Our target was the DUF2283 domain-containing protein from Faecalibaculum rodentium.

Target sequence: MLSIKNPKIDYDSTYDVLYVRLNDSTNVYGDEEPDNLVFFRDLDTDEFVGITIMDYLHMLKTGDSRLSSVPANIDLSAINKSLNLRA

Starting minibinder: NLIDEVEAEVEGSPPKIVRMVRRLKRAVRFVEKFPDLAKKEPDMREDILIIINGGILLIEKLIAKGVNPEKLKIIRQNLEDLKKEMEAVQ

Here is the predicted structure of the unmutated complex.
Amino acid sequence: MLSIKNPKIDYDSTYDVLYVRLNDSTNVYGDEEPDNLVFFRDLDTDEFVGITIMDYLHMLKTGDSRLSSVPANIDLSAINKSLNLRA
Amino acid sequence: NLIDEVEAEVEGSPPKIVRMVRRLKRAVRFVEKFPDLAKKEPDMREDILIIINGGILLIEKLIAKGVNPEKLKIIRQNLEDLKKEMEAVQ
């Protein structure tokens, strides 16, 4: 069970990039797989700490299957509602 | 291309080595796509710096395991140069 405060969420509407971080740690690495999804993980434990999604709204509107790779503890429906984004 | 040469050279190596090189290739590819955006958008700049630092650590581990130090040293220098460029942005 992940015990965290509210995740930090930022969406850049100019470039269509969603940024999600579960904590403020800088002891992390990033890895893009699949294309457009960058997973951030703790350097020591490999625990998931965040994700950056390029072309996010475009992927929502087209039903891109890569969105199924987003870990279940990231509530994309709630994020979309709070950002007023529609698929 | 230089990371592609390293990837080809580790075919047949233990799976851990192959996976490390593939992760490094993904890091190199990512940081090459977005340097202009990172100059304008602080969140992308933070992402790129994290990915650069992770790539440099991977290179050090690969060199310690005897993987093509000449090519990996060049890739490390390219990442260090980009890191300096990103750190100079306010």
């Amino acid at each position: 069970m992940l015990s965290i405060k509210n995740p930090k969420i930022d969406y850049d509407s100019t470039y269509d990039v969603l940024y999600v971080r579960l904590n403020d740690s800088t002891n992390v690495y990033g890895d893009e797989e699949p294309d457009n999804l960058v997973f951030f993980r703790d350097l020591d434990t490999d625990e998931f700490v965040g994700i950056t999604i390029m072309d996010y709204l475009h992927m929502l509107k087209t039903g891109d299957s890569r969105l199924s790779s987003v870990p279940a503890n990231i509530d994309l429906s709630a994020i979309n509602k709070s950002l007023n984004l529609r698929a | 291309n230089l990371i592609d040469e390293v990837e080809a050279e580790v075919e047949g190596s233990p799976p851990k080595i192959v996976r490390m090189v593939r992760r490094l290739k993904r890091a190199v590819r990512f940081v090459e796509k977005f340097p202009d955006l990172a100059k304008k958008e602080p969140d992308m700049r933070e992402d790129i710096l994290i990915i650069i630092n992770g790539g440099i650590l991977l290179i050090e581990k690969l060199i310690a395991k005897g993987v093509n130090p000449e090519k990996l040293k060049i890739i490390r220098q390219n990442l260090e140069d980009l890191k300096k460029e990103m750190e100079a942005v306010q």

None of these binders was made or tested, so every structure and outcome here is a computed prediction.

## Variant 1

With R26F, F30Y and E41R, predicted binding suffered relative to the starting design, our first template. The binder took a different pose. On helix 2, F26 traded a salt bridge to target D31 for packing against V38 and F40, while Y30 left target E32 and V38 for Y19. In the loop, R41 paired with target D10 and D12, but those attractive charges apparently could not compensate.

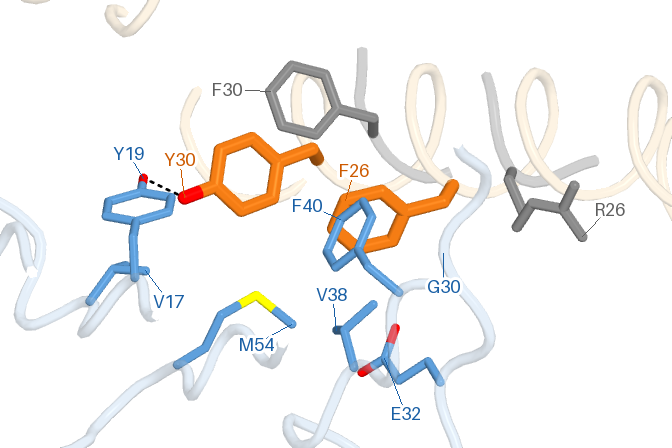
F30Y and R26F near target Y19, V38 and F40, with the old binder overlaid on the new pose, old side chains gray, new ones orange and target residues blue. Only one of the repeated predictions is pictured each time, with dashes for its possible hydrogen bonds; the text goes by what most predictions agree on, which may be fewer bonds.

## Variant 2

Assessed next, R26M, K33L and D47I fell far below the template in predicted binding. These hydrophobic side chains gave up salt bridges to target D31, E32 and R21, respectively. The pose changed, leaving binder I47 just grazing target T26.

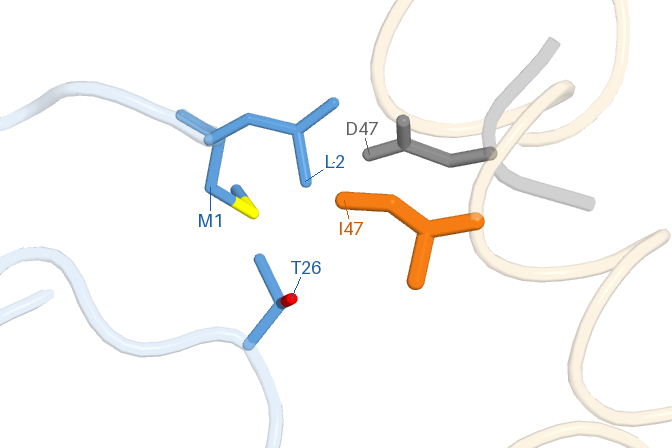
D47I near target M1, L2 and T26, with the old binder overlaid on the new pose.

## Variant 3

For this binder, R26F, K33A and M44N greatly hindered predicted binding. They removed the positive partners of target D31 and E32, along with a methionine that had rested on target Y19. No reliable pose emerged to show any new contacts.

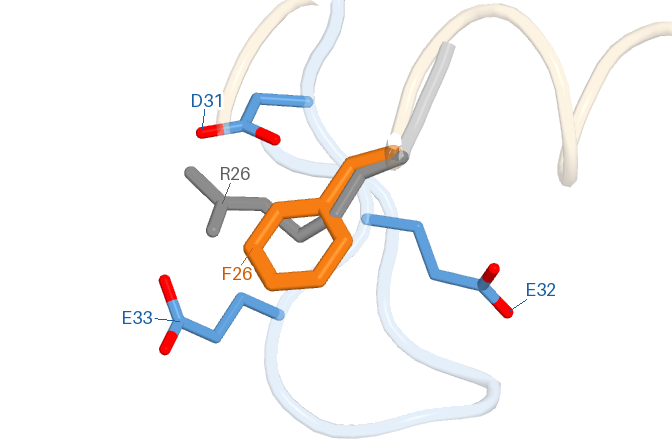
R26F near target D31, E32 and E33, overlaid on the template's pose.

## Variant 4

As for F30Q, K33L and E41A, modelled binding suffered badly. In the template, F30 had lain against target E32, V38 and M54, K33 had paired with E32, and E41 had hydrogen-bonded to Y19. Losing aromatic packing and a salt bridge together plausibly hurt, though the new pose was too uncertain to tell.

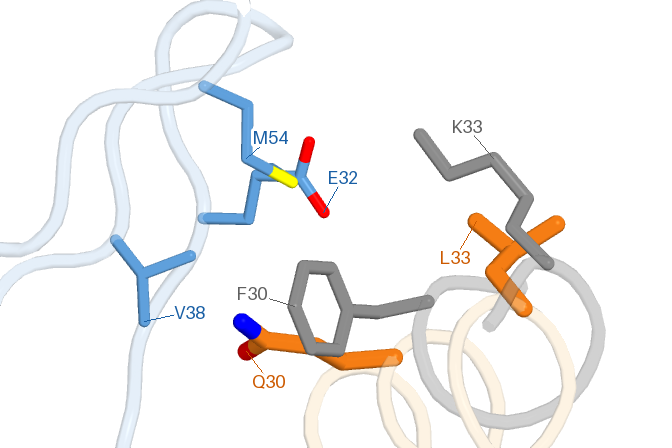
F30Q and K33L with target E32, V38 and M54.

## Variant 5

The variant with K40R, M44V and D47N was predicted to underperform the template severely, and could not be placed reliably. Binder K40 had only brushed target Y15, and M44 had touched Y19. Binder D47 had done more, packing against target Y19 and F40, hydrogen-bonding to T52 and forming a salt bridge with R21 that neutral asparagine could not replace.

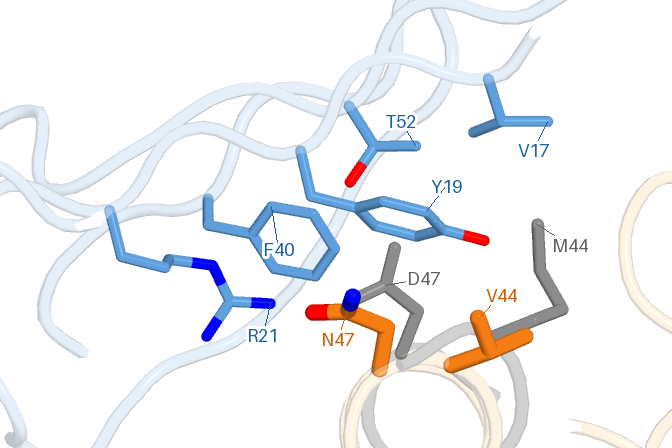
D47N and M44V near target Y19, R21 and T52, overlaid on the template's pose.

## Variant 6

L37Y and D43E were roughly neutral for predicted binding. Binder Y37 kept the contact with target Y15, adding V17 and a hydrogen bond to Y19. However, binder E43 still held a negative charge near target D10, and binder D47 lost its packing against target Y19.

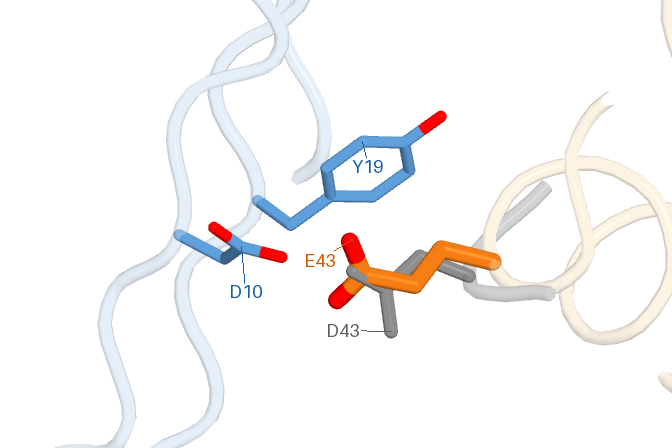
D43E with target D10 and Y19.

## Variant 7

With F30H and E46D, computed binding suffered heavily. Histidine hydrogen-bonded to target E32 and kept V38, but lost phenylalanine's contact with M54. Binder position 46 had no steady target contact before or after. That cast suspicion on F30H, although contacts shifted elsewhere too, with binder R29 losing its salt bridge to target D35.

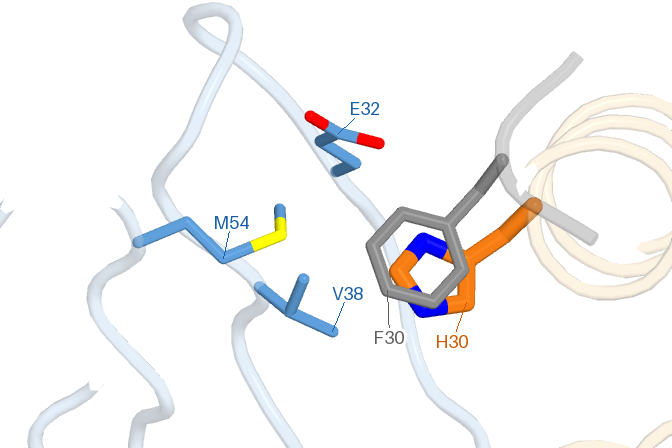
F30H with target E32, V38 and M54.

## Variant 8

Assessed together, R23H, R26Q and D43T left the binder far behind the template in predicted binding. H23 stayed against target Y29 and found the backbone of V28 and G30, but Q26 lost the salt bridge to target D31. T43 escaped repulsion from target D10 while giving up Y19. The pose shifted, and binder F30 came away from target E32 and V38.

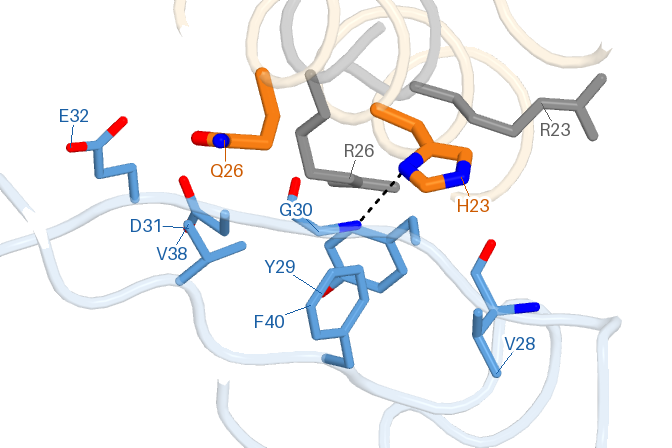
R23H and R26Q near target Y29, G30 and D31, with the old binder overlaid on the new pose.

## Variant 9

E41D and D43E hindered predicted binding. Both changed length and kept their charge, so binder D41 still sat near acidic target D12, and binder E43 near target D10. Each gained some packing, but binder R29 lost its salt bridge to target D35, which may have contributed.

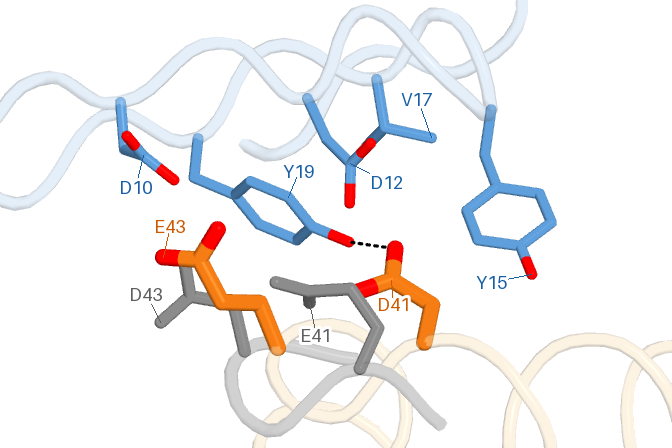
E41D and D43E with target D10, D12, Y15 and Y19.

## Variant 10

When it came to R23Y and D47S, expected binding suffered sharply, with no dependable pose. Binder R23 had rested against target Y29 and D31. Serine, short and neutral, seemed a poor substitute for the aspartate facing target R21, though the two changes could not be separated.

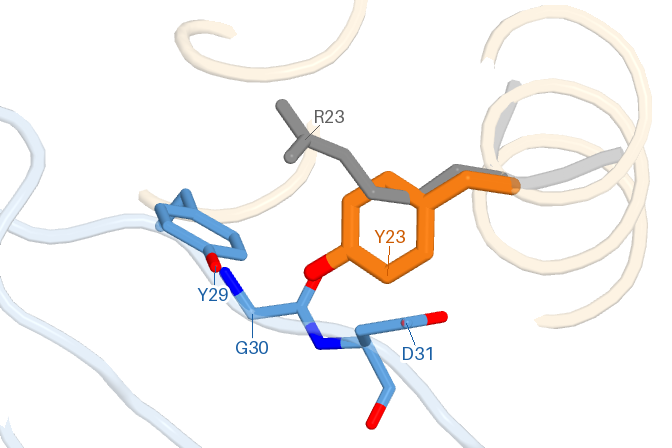
R23Y near target Y29, G30 and D31, overlaid on the template's pose.

## Variant 11

With D43K and G54H, both on helix 3, the binder was predicted to outperform the template. K43 turned a like-charge encounter with target D10 into a salt bridge and stayed against Y19. H54 reached target Y29, where glycine had made no steady contact. Either change could have helped, and both went forward into the new template.

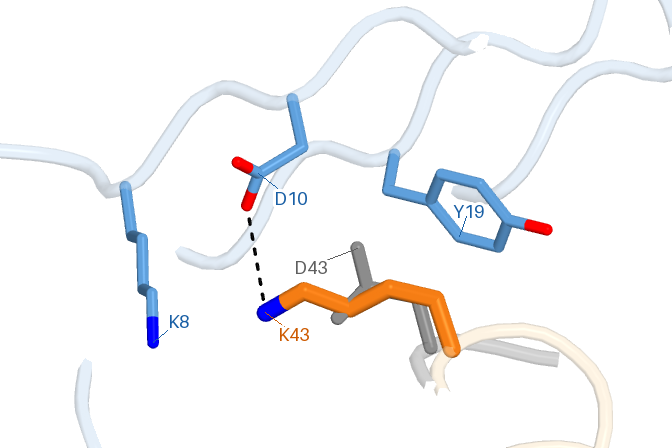
D43K with target K8, D10 and Y19.

## Variant 12

E41S and M44Q were about neutral for modelled binding. Serine removed an acid near target D12 but surrendered a hydrogen bond to Y19. Glutamine replaced methionine's packing on that tyrosine with an added hydrogen bond and stayed against target M54. Perhaps the trades cancelled, and neither change was kept.

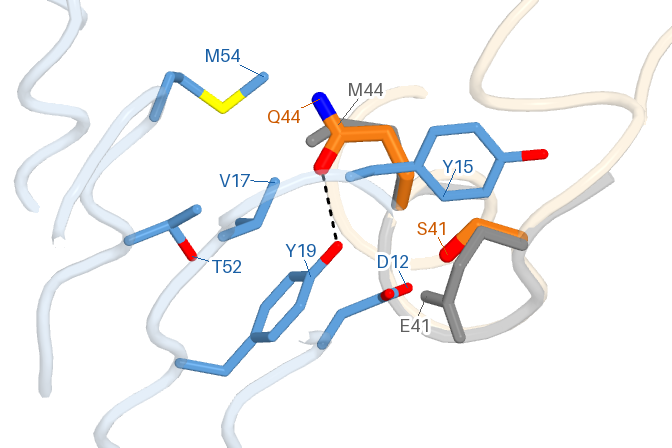
M44Q and E41S with target D12, Y19 and M54.

## Variant 13

As for R26F, K33A and E41V, predicted binding suffered greatly, and no trustworthy pose appeared. Valine removed the unfavorable charge near target D12, but target D31 and E32 again lost their positive partners, plausibly the greater cost.

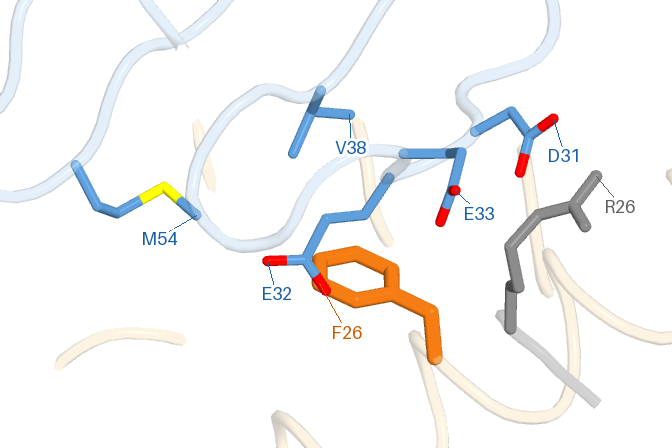
R26F near target D31, E32 and E33, overlaid on the template's pose.

## Variant 14

Assessed with P35K, E41R and M44F, the binder outperformed the template in predicted binding. R41 exchanged repulsion from target D12 for a salt bridge, and a hydrogen bond to target Y19 for packing against Y15. F44 kept methionine's contacts with target Y19 and M54, including the backbone hydrogen bond to Y19. Binder position 35 made no steady contact either way.

You have seen E41R before, in variant 1, where its companion changes may have masked a benefit. No single change could be credited here, and all three entered the template.

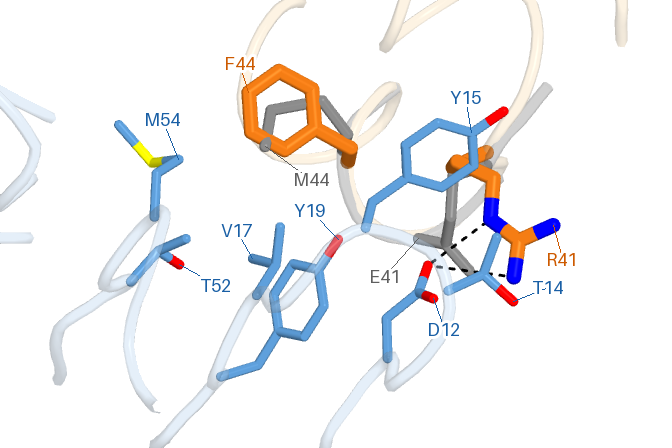
M44F and E41R with target D12, Y15, Y19 and M54.

## Variant 15

For this binder, F30Y and L37E strongly hindered computed binding. Y30 still met target E32, V38 and M54, and E37 still met target Y15, although binder F44 lost its backbone hydrogen bond to target Y19. The contacts hardly explained so large a drop. Added polarity at these packing sites was one possibility.

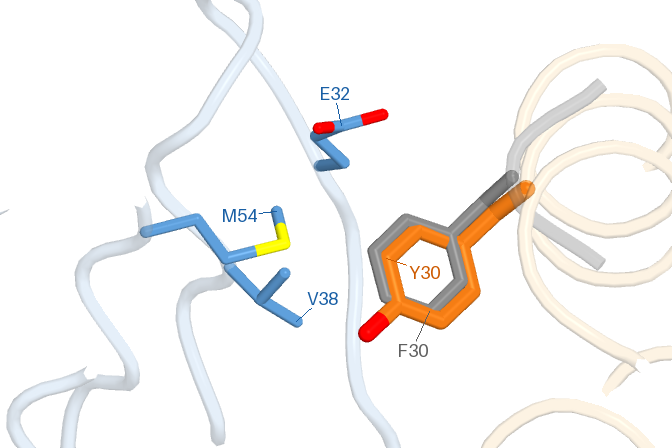
F30Y with target E32, V38 and M54.

## Variant 16

With R26A, K33R and F44Y, predicted binding suffered severely. R33 preserved the salt bridge to target E32, but A26 lost the one to D31. Y44 left target Y19 and M54 for D12 and V17, and binder K43 also came off Y19. Keeping the charge at binder position 33 was not enough.

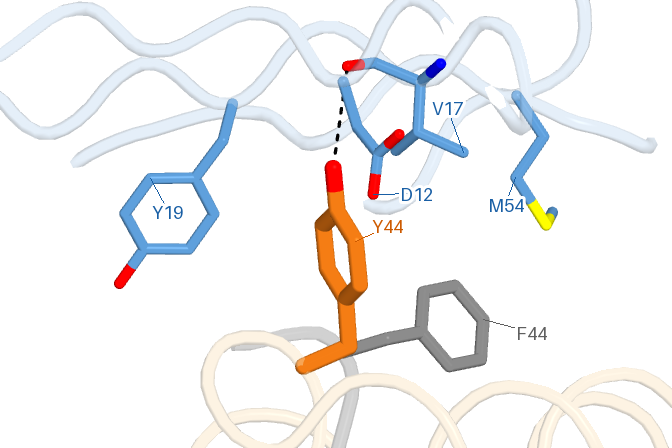
F44Y with target D12, V17, Y19 and M54.

## Variant 17

The variant with F34W and K43E was predicted to perform much like the template, which stayed unchanged. W34 remained against target M54 and added a hydrogen bond to E32, while E43 exchanged the salt bridge to target D10 for like-charge proximity. Either tryptophan offset that loss, or the charge at binder position 43 mattered less than variant 11 suggested.

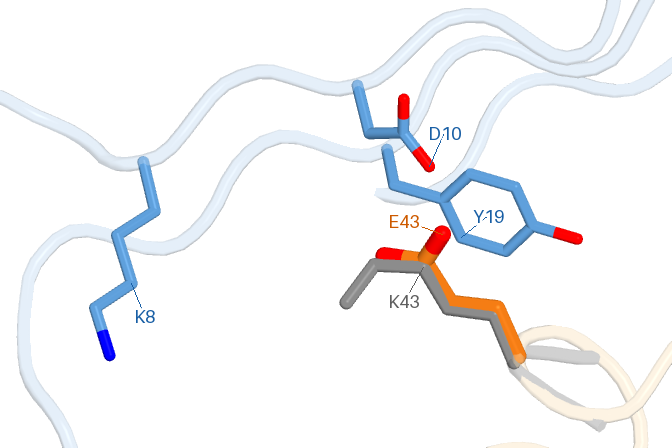
K43E with target K8, D10 and Y19.

## What the predictions favored

The best design was variant 14, which carried P35K, E41R, D43K, M44F and G54H. It had a confidently modelled interface and better predicted binding than the start.

Final sequence: NLIDEVEAEVEGSPPKIVRMVRRLKRAVRFVEKFKDLAKKRPKFREDILIIINHGILLIEKLIAKGVNPEKLKIIRQNLEDLKKEMEAVQ

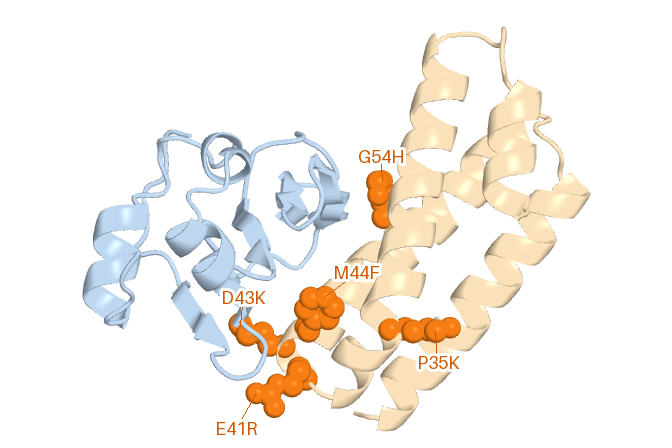
The final complex, with the target pale blue, the binder pale orange and side chains that differ from the start as orange spheres.

So what did this target want? On binder helix 2, the predictions favored positive R26 and K33 facing target D31 and E32, beside the nonpolar ring of F30 on target V38 and M54. Binder F34 and L37 added packing, and both positions accepted larger aromatics in variants that broke even.

On helix 3, they favored acidic D47 facing target R21 and T52. Binder I50 and I51 supplied nearby hydrophobic contacts but were never varied. The predicted gains came in combinations that placed positive R41 and K43 opposite target D12 and D10, and the rings of F44 and H54 against target Y19 and Y29, though the charge at binder position 43 appeared negotiable.

The predictions argued against removing the charges at binder positions 26, 33 and 47, or making position 30 more polar. Every variant that did so fared worse, but each carried several changes, so the importance of any one position remained an inference.